Side-chain choices in a three-helix minibinder against a DUF3809 domain protein from Deinococcus

The problem at this site was mostly one of matching greasy surfaces without losing the few polar contacts around them. The target, a DUF3809 domain-containing protein from Deinococcus, offered a helix lined with Phe127, Met130, Val131 and Ala134, with Arg137 further along it. Beside that helix lay a strand and loop carrying Val55, Pro56 and Val57, and a glycine-rich loop next to Trp122. A binder had to cover the nonpolar side chains while satisfying exposed backbone groups and one positive charge.

Target sequence: MILEAQQSFSLTHPHGQAAALAFVRDPSLALSRVRFLRGLAGNAEGVRGELIVPVPVLGEVDLPFFSLLQVTPDGATLTPQLISGERAWVEVSGTASADSTGLISFHFHFVAHLATPEAEGWGGAAFEKMVRAAAGRTLERVARELPQGIGAAVAAETAQ

The binder was a 78-residue minibinder that docked mainly through its third helix, with help from the first helix and a smaller contribution from the second.

Starting binder sequence: NRSRFRLSRPISSEELIAIMRETAEEAIAENGTVSEEVFREAFRELVRRLEEAGVEVTYAYKIALSFVFHDLMEEAAQ

Predicted complex (target, then binder):
């Protein structure tokens, strides 16, 4: 089963374009305050971690990800890598571009891969549509926390 | 005697959704509101009904059921 969510938003880095560019080119820092991301580890190659999805009554599901970092002339991109052998995982794609004022435009795309019990006929196509819709709404709700988390990381960096 | 007393069976979307809706509506009628405790107890009842109907409810299936049942509970409470 595949679930998708997207988030597009903007924020201004108060220290201008050079600071904004440095910020988005360090995704482990930029994402460090996003509550639904845990275990972040990054370097020049990219960033890895886990995306946390709340499941009603049952708790949390951890979705591992690894995304390659590419530096662009006006910012950075994240390109997801396949995580083989995992029952559940997530693709994290992103673009960030900063203008001359330090305004950063972000676009994130999440593609969650969940192993389903398709071999057991667990309720047919109508139920699968309901699962996709309900779980997709949950992933979208989680993703809507990105602006607050990234904004918190900007605030933490600039409070020095 | 067997080590297991029942066999799992496939369930249709129609039967599954009917059991889920009935369970959600009964829980709301009994409790009047939605709370985390009401969700938890109603979900346990849902799993019990499905198992009584011969459906094997694995952990992965519970995840899928939980998402849909949460929506049905909120719908019933409106």
């Amino acid at each position: 089963m595949i679930l998708e969510a997207q988030q597009s938003f903007s924020l201004t880095h108060p220290h201008g374009q050079a600071a904004a560019l440095a910020f988005v080119r360090d995704p482990s820092l930029a994402l460090s305050r996003v509550r639904f991301l845990r275990g972040l580890a990054g370097n020049a190659e990219g960033v890895r971690g886990e995306l946390i999805v709340p499941v009603p009554v049952l708790g949390e599901v951890d979705l591992p990800f690894f995304s390659l970092l590419q530096v662009t002339p006006d910012g950075a991109t994240l390109t997801p890598q396949l995580i083989s052998g995992e029952r559940a995982w997530v693709e994290v794609s992103g673009t960030a571009s900063a203008d001359s004022t330090g305004l950063i435009s972000f676009h994130f795309h999440f593609v969650a891969h969940l192993a389903t019990p398709e071999a057991e006929g667990w309720g047919g196509a109508a139920f699968e549509k309901m699962v996709r819709a309900a779980a997709g709404r949950t992933l979208e709700r989680v993703a809507r926390e990105l602006p607050q988390g990234i904004g918190a990381a900007v605030a933490a960096e600039t409070a020095q | 005697n067997r080590s297991r007393f029942r066999l799992s069976r496939p369930i249709s979307s129609e039967e599954l959704i009917a059991i889920m809706r009935e369970t959600a509506e009964e829980a709301i009628a009994e409790n009047g509101t939605v709370s985390e405790e009401v969700f938890r107890e109603a979900f346990r009842e849902l799993v019990r009904r499905l198992e009584e109907a011969g459906v094997e409810v694995t952990y992965a299936y519970k995840i899928a059921l939980s998402f849909v049942f949460h929506d049905l509970m909120e719908e019933a409470a409106q």

The structures and the outcomes alike were computed, with binding judged from predicted interfaces; nothing here has been measured, and whether any of these designs really binds is unknown. Each variant below was compared with the reference, meaning the best design up to that point.

The first variant combined valine in place of Ile11 with glutamine in place of Leu16. Looking at this pair, the predicted binding verdict was unfavorable, so the reference stayed as it was. In the reference, the binder's Ile11 packed on the target's Trp122 and its Leu16 on the target's Phe127; neither replacement kept a steady contact. A likely reason is that a shorter side chain and a polar one both gave up nonpolar contact, though the pair can't be separated.

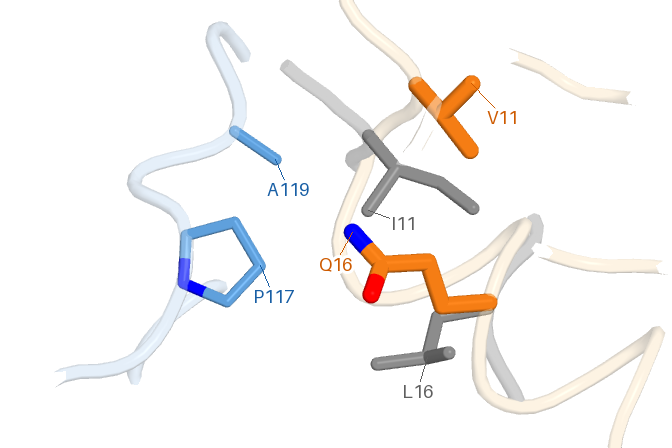
Close-up of glutamine in place of Leu16 and valine in place of Ile11, with the old side chains gray, the new ones orange, and the target's Pro117 and Ala119 blue. Throughout, dashed lines are the polar contacts of just the one model drawn; the text goes by what most predictions agree on, which may be fewer bonds.

The next variant put histidine in place of Ser13, on the first helix, and valine in place of Tyr61, on the third. Once both mutations were considered, binding was expected to decrease sharply relative to the reference, which was kept. Ser13 had hydrogen-bonded to the backbone of the target's Gly123; histidine only packed there and on Ala126. Tyr61 had packed on Trp122 and Phe127 and hydrogen-bonded to the Trp122 backbone; valine touched Pro117 and Trp122 instead. Losing the aromatic ring probably hurt, but the histidine may have too.

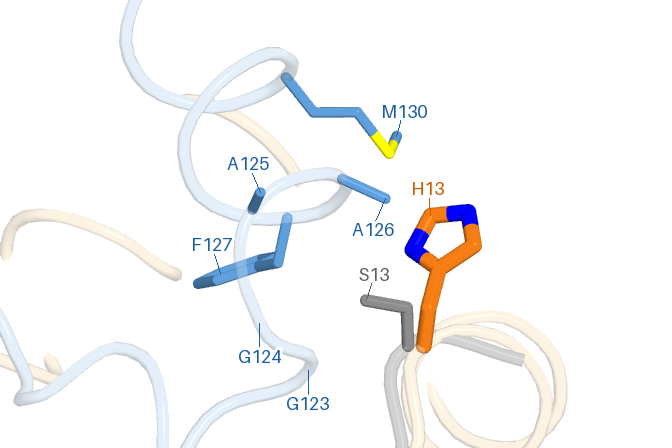
Close-up of histidine in place of Ser13, with the target's Gly123, Gly124, Ala125, Ala126, Phe127 and Met130 drawn.

Valine in place of Tyr61 came up again, this time with glutamate in place of Asp71, near the end of the third helix. In silico, this variant's affinity declined relative to the reference, which did not change. The longer acid kept the salt bridge to the target's Arg137, and also packed on Ala134. Valine again lost the contact with Phe127 and the hydrogen bond to the Trp122 backbone. The smaller, non-aromatic side chain is a plausible cause, but contacts by the binder's Arg40, Ser66 and Phe67 with the Pro56 region were lost as well.

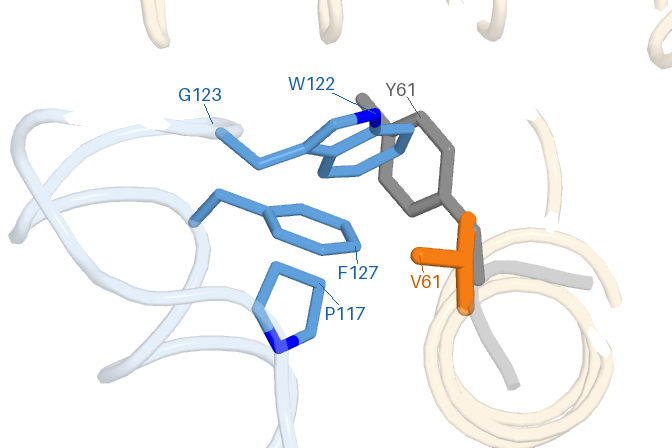
Close-up of valine in place of Tyr61, with the target's Pro117, Trp122, Gly123 and Phe127 drawn.

Another variant carried phenylalanine in place of Val68 and serine in place of Asp71, both on the third helix. The combined effect on binding was predicted to be strongly detrimental, and the reference stood. Val68 had packed on the target's Phe127, Met130 and Val131; the bulkier phenylalanine kept only the first two. Serine made no steady contact, so the salt bridge with Arg137 was gone. Serine has no charge to offer an arginine, which probably contributed, though the share owed to each mutation is unknown.

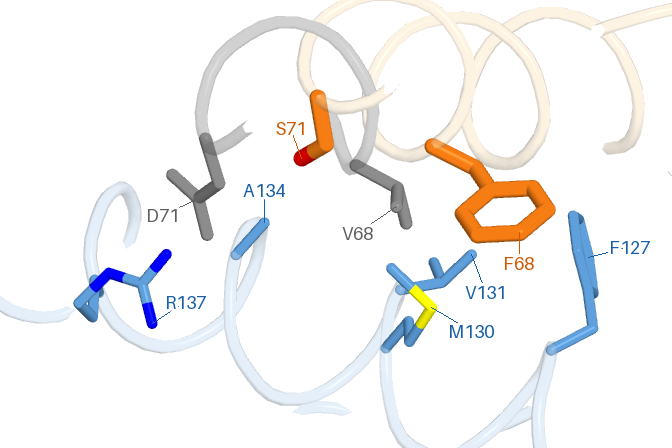
Close-up of phenylalanine in place of Val68 and serine in place of Asp71, with the target's Phe127, Met130, Val131, Ala134 and Arg137 drawn.

Then came asparagine in place of Pro10, in the loop before the first helix, with phenylalanine in place of Leu16. Looking at the two together, the predicted verdict was unfavorable, and neither was carried forward. Pro10 had only grazed the target's Gly121, and asparagine lost even that. Phenylalanine reached more than leucine had, packing on Trp122, Gly123 and Phe127. The contacts therefore don't explain the decline; more contact at position 16 did not bring a better prediction.

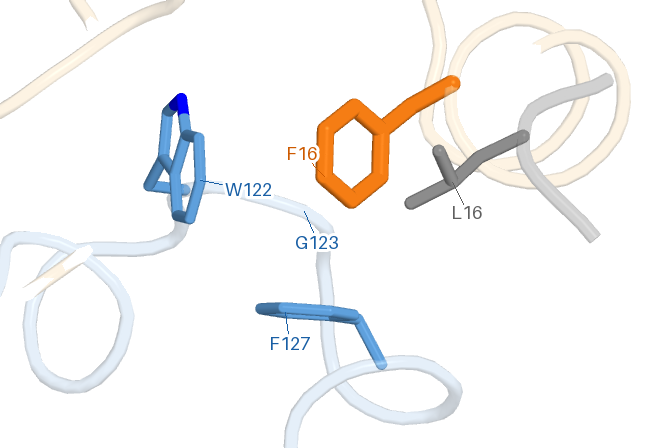
Close-up of phenylalanine in place of Leu16, with the target's Trp122, Gly123 and Phe127 drawn.

The following variant placed valine at Ala60 and phenylalanine at Leu65, both on the third helix. With these mutations, binding was expected to decrease sharply relative to the reference, which was retained. Ala60 had made no steady contact, while Leu65 had packed on the target's Phe127. The model of this complex was too uncertain for its new contacts to be read. Extra bulk at 65 may have disturbed the fit, but that is a guess.

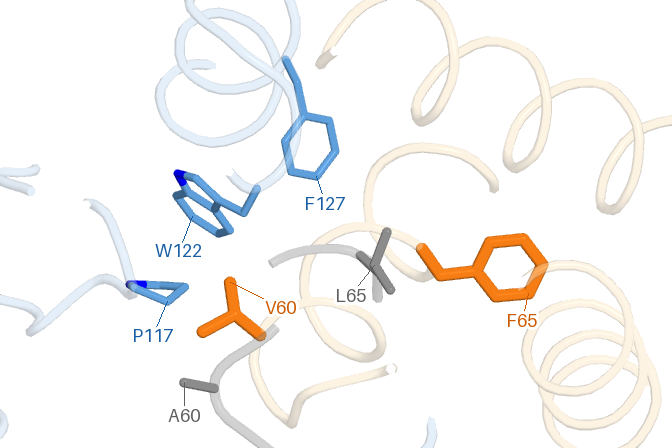
Close-up of valine in place of Ala60 and phenylalanine in place of Leu65, laid onto the earlier design's pose, with the target's Pro117, Trp122 and Phe127 drawn.

A single mutation followed: threonine in place of Ile63, which faces the target's strand from the third helix. In silico, the variant's affinity declined relative to the reference, so isoleucine stayed. Both side chains packed on the target's Val55, but the binder's Tyr61 lost its contact with Phe127. Threonine's polar hydroxyl is probably less at home than a purely hydrocarbon side chain against valine.

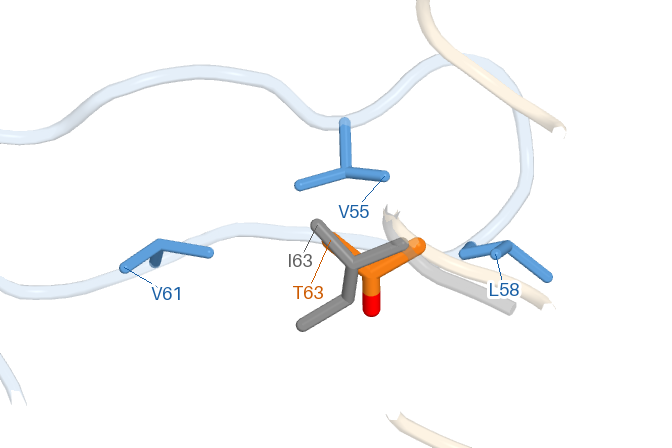
Close-up of threonine in place of Ile63, with the target's Val55, Leu58 and Val61 drawn.

Valine in place of Ala60 returned, now alongside glutamine in place of Ser66. The effect of the pair on binding was predicted to be detrimental, and the reference was unchanged. Valine gained a contact with the target's Trp122. Ser66 had hydrogen-bonded to the backbone of Pro56; the longer glutamine lost that bond and packed on Val55 and Leu58. Swapping a satisfied polar contact for a polar chain against nonpolar residues may be the reason, though the valine was not tested apart from it.

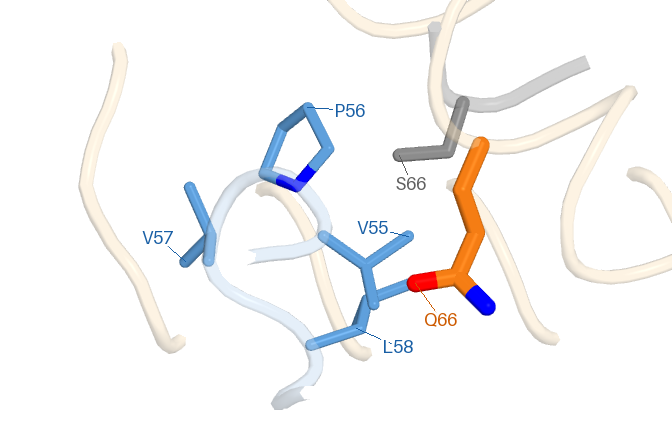
Close-up of glutamine in place of Ser66, with the target's Val55, Pro56, Val57 and Leu58 drawn.

Next was leucine in place of Ala60, on its own. Looking at this mutation, the predicted binding verdict was favorable, and it became part of the reference. Alanine had made no steady contact with the target; leucine packed on Arg87. The longer nonpolar side chain probably buried more surface, including the hydrocarbon part of that arginine.

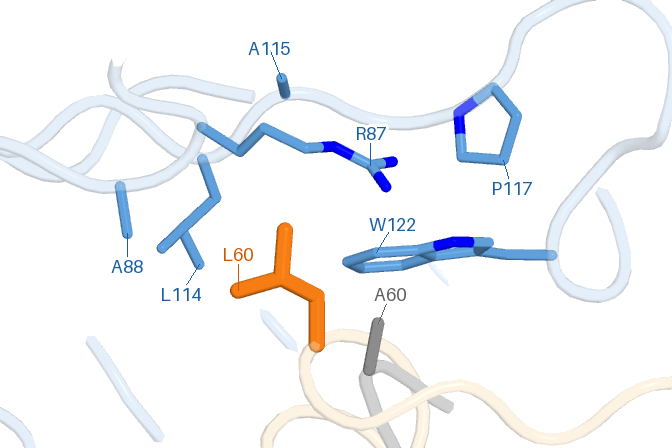
Close-up of leucine in place of Ala60, with the target's Arg87, Ala88, Leu114, Ala115, Pro117 and Trp122 drawn.

With Leu60 in place, aspartate was tried at Ile63. Once this mutation was considered, binding was expected to decrease sharply relative to the reference, which kept isoleucine. Ile63 had packed on the target's Val55 and Val61; aspartate made only marginal contact with either. The binder's Tyr61 also lost its hydrogen bond to the Trp122 backbone and its packing on Phe127. A negative charge set against two valines, with no positive partner seen there, is the likely problem.

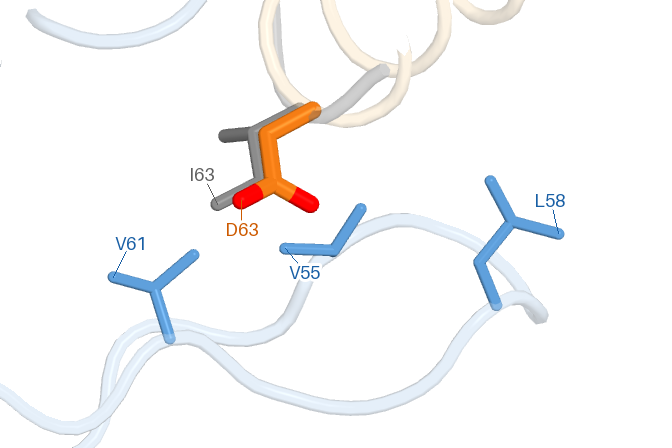
Close-up of aspartate in place of Ile63, with the target's Val55, Leu58 and Val61 drawn.

The next variant paired phenylalanine in place of Tyr61 with tyrosine in place of Ala77, near the binder's C-terminus. In silico, its affinity improved over the reference, and both mutations were carried forward. Phenylalanine gave up the hydrogen bond to the target's Trp122 backbone but still packed on Trp122 and Phe127. Position 77 had no steady target contact before or after. Keeping the aromatic ring probably mattered more than the hydroxyl, but a contribution from Tyr77 can't be excluded.

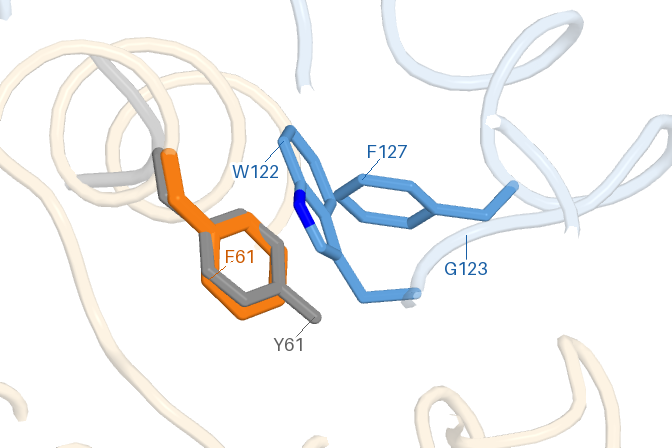
Close-up of phenylalanine in place of Tyr61, with the target's Trp122, Gly123 and Phe127 drawn.

Glutamate in place of Tyr59, at the start of the third helix, was tested against that updated reference. The effect on binding was predicted to be neutral, and tyrosine was kept. Tyr59 had only skimmed the target's Val61, and glutamate made no steady contact. With so little contact to lose, a small effect makes sense, even though the binder's Pro10 also lost its packing on Gly121.

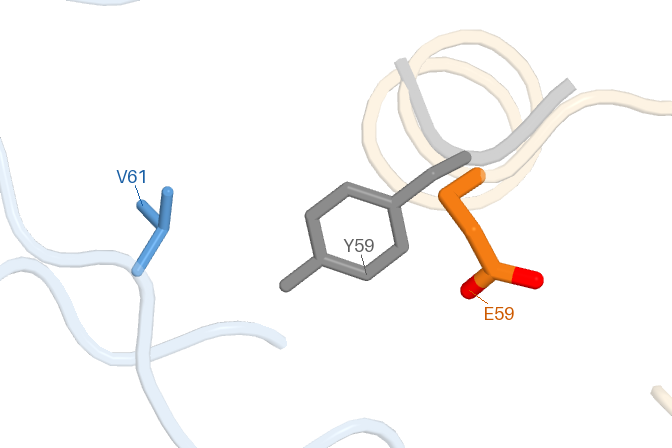
Close-up of glutamate in place of Tyr59, with the target's Val61 drawn.

Alanine in place of Leu65 trimmed a side chain in the middle of the interface. Looking at this mutation, the predicted verdict was unfavorable, and leucine remained. Leu65 had packed on the target's Phe127, whereas alanine scarcely reached it; the binder's Leu60 also lost contact with Ala115. Alanine was probably too small to fill the space beside the phenylalanine.

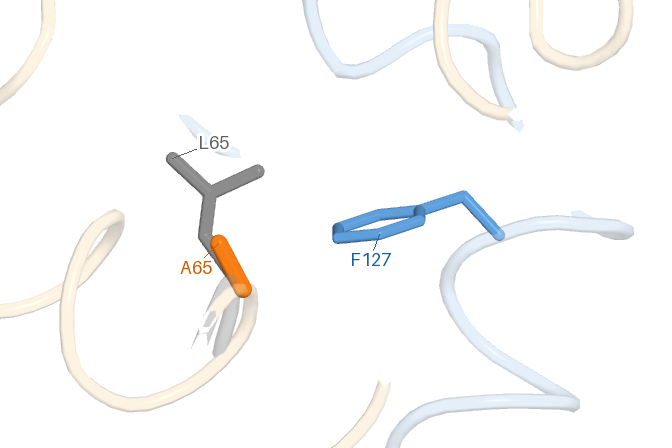
Close-up of alanine in place of Leu65, with the target's Phe127 drawn.

Alanine was also tried in place of Lys62. With it, binding was expected to stay level with the reference, which was left alone. The lysine and the alanine each made only slight contact with the target's Leu58. The long charged side chain apparently contributed little here.

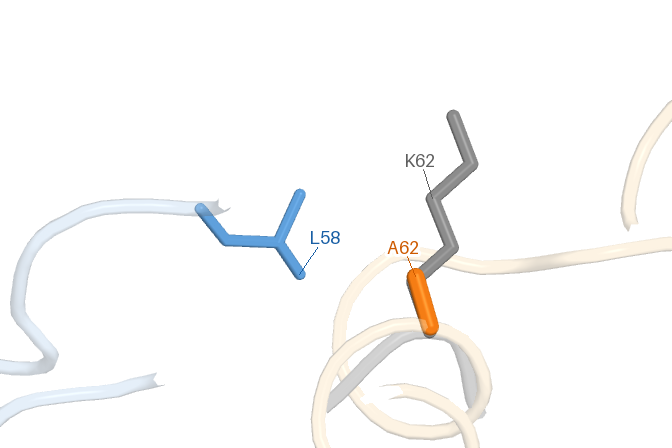
Close-up of alanine in place of Lys62, with the target's Leu58 drawn.

A further variant joined lysine in place of Arg40, on the second helix, to serine in place of Leu65. In silico, its affinity declined sharply relative to the reference, so neither was kept. Lysine still packed on the target's Val57, as arginine had. Serine barely met Phe127, and the binder lost Pro10's packing on Gly121 and a hydrogen bond between the Ile11 backbone and the Gly121 backbone. A small polar residue in leucine's place is the likelier cause, but the lysine was not tested alone.

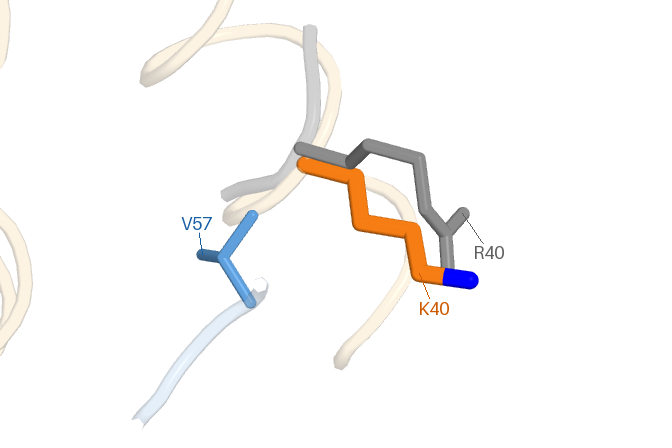
Close-up of lysine in place of Arg40, with the target's Val57 drawn.

Tyrosine in place of Phe67 was then combined with lysine in place of His70, both on the third helix. The effect on binding was predicted to be detrimental, and the reference held. Tyrosine kept all of phenylalanine's packing, on the target's Val55, Pro56, Ala134, Ala135 and Thr138, and added a hydrogen bond to the Pro54 backbone. Lysine still packed on Pro56. The direct contacts don't account for the loss, although the same Pro10 and Ile11 contacts with Gly121 disappeared.

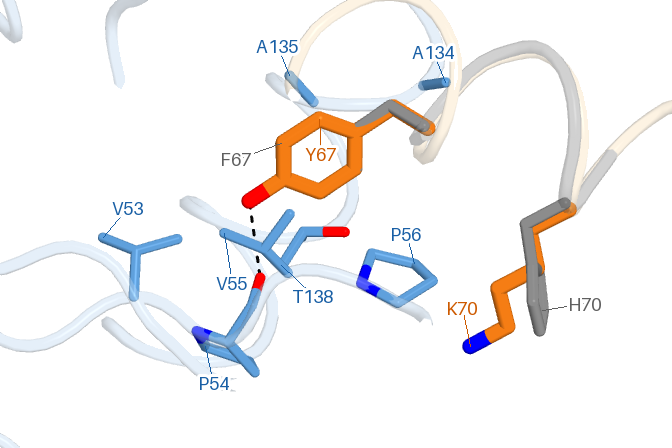
Close-up of tyrosine in place of Phe67 and lysine in place of His70, with the target's Val53, Pro54, Val55, Pro56, Ala134, Ala135 and Thr138 drawn.

The same tyrosine at Phe67 was also paired with glutamine in place of Ile63. Looking at the two, the predicted verdict was strongly unfavorable, and both were dropped. Tyrosine again hydrogen-bonded to the target's Pro54 backbone but lost its contact with Ala134. Glutamine kept Val55 and lost Val61. A polar side chain facing valines probably cost binding, with tyrosine's share unresolved.

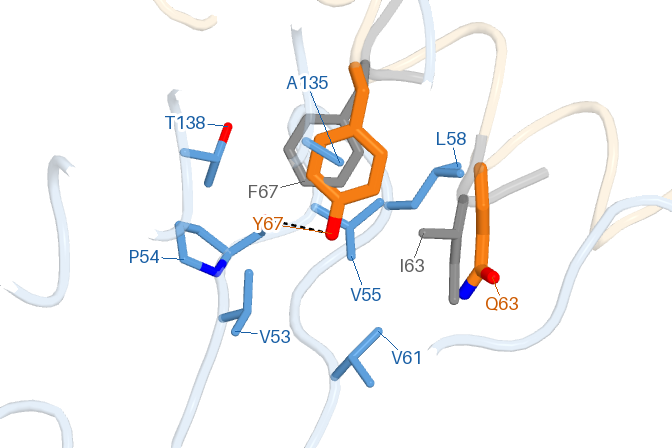
Close-up of tyrosine in place of Phe67 and glutamine in place of Ile63, with the target's Val53, Pro54, Val55, Leu58, Val61, Ala135 and Thr138 drawn.

Leucine in place of Lys62 and glutamate in place of Ser66 made up another variant. Once both were considered, binding was expected to decrease sharply relative to the reference, which was not replaced. Leucine packed on the target's Leu58. Glutamate lost serine's hydrogen bond to the Pro56 backbone, yet gained others to the backbones of Val57 and Leu58 and packed on residues 55 to 58. The binder's Ile63 lost Val55. Placing a negative charge among nonpolar side chains may have outweighed the new contacts.

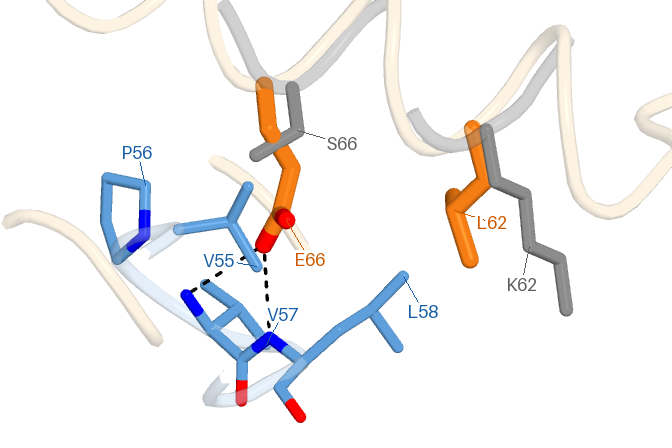
Close-up of glutamate in place of Ser66 and leucine in place of Lys62, with the target's Val55, Pro56, Val57 and Leu58 drawn.

That left the reference with leucine at 60, phenylalanine at 61 and tyrosine at 77 as the best design overall, predicted to bind far better than the starting one.

Final binder sequence: NRSRFRLSRPISSEELIAIMRETAEEAIAENGTVSEEVFREAFRELVRRLEEAGVEVTYLFKIALSFVFHDLMEEAYQ

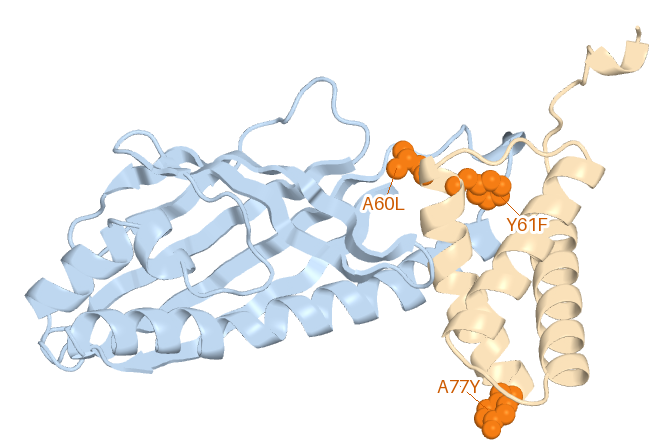
The whole final complex, with the target pale blue, the binder pale orange, and the side chains that differ from the start shown as orange spheres.

So what does this target want from a binder? The predictions favor a third helix that presents a nonpolar face. Position 63 wants isoleucine against the target's Val55 and Val61: threonine alone did worse and aspartate alone much worse. Position 65 wants leucine against Phe127, since alanine alone was too little; phenylalanine and serine also fared badly, but in company. Position 60 rewards leucine, which reaches Arg87 and Ala115. Position 61 seems to want an aromatic ring against Trp122 and Phe127, with phenylalanine the best seen, though it arrived together with Tyr77.

The polar contacts deserve care. Serine at 66 caps the Pro56 backbone, and both longer polar replacements came in losing pairs. An acid at 71 can pair with Arg137, and the variant without one did much worse, though it also changed Val68. Leucine at 16 and phenylalanine at 67 are best left alone for now, with the caveat that neither was tested by itself. Positions 59 and 62 look forgiving, as glutamate and alanine there changed little, so they are sensible places to adjust other properties. Above all, avoid putting charge or extra polarity against the valines, and don't assume that an added contact or hydrogen bond means a better predicted binder.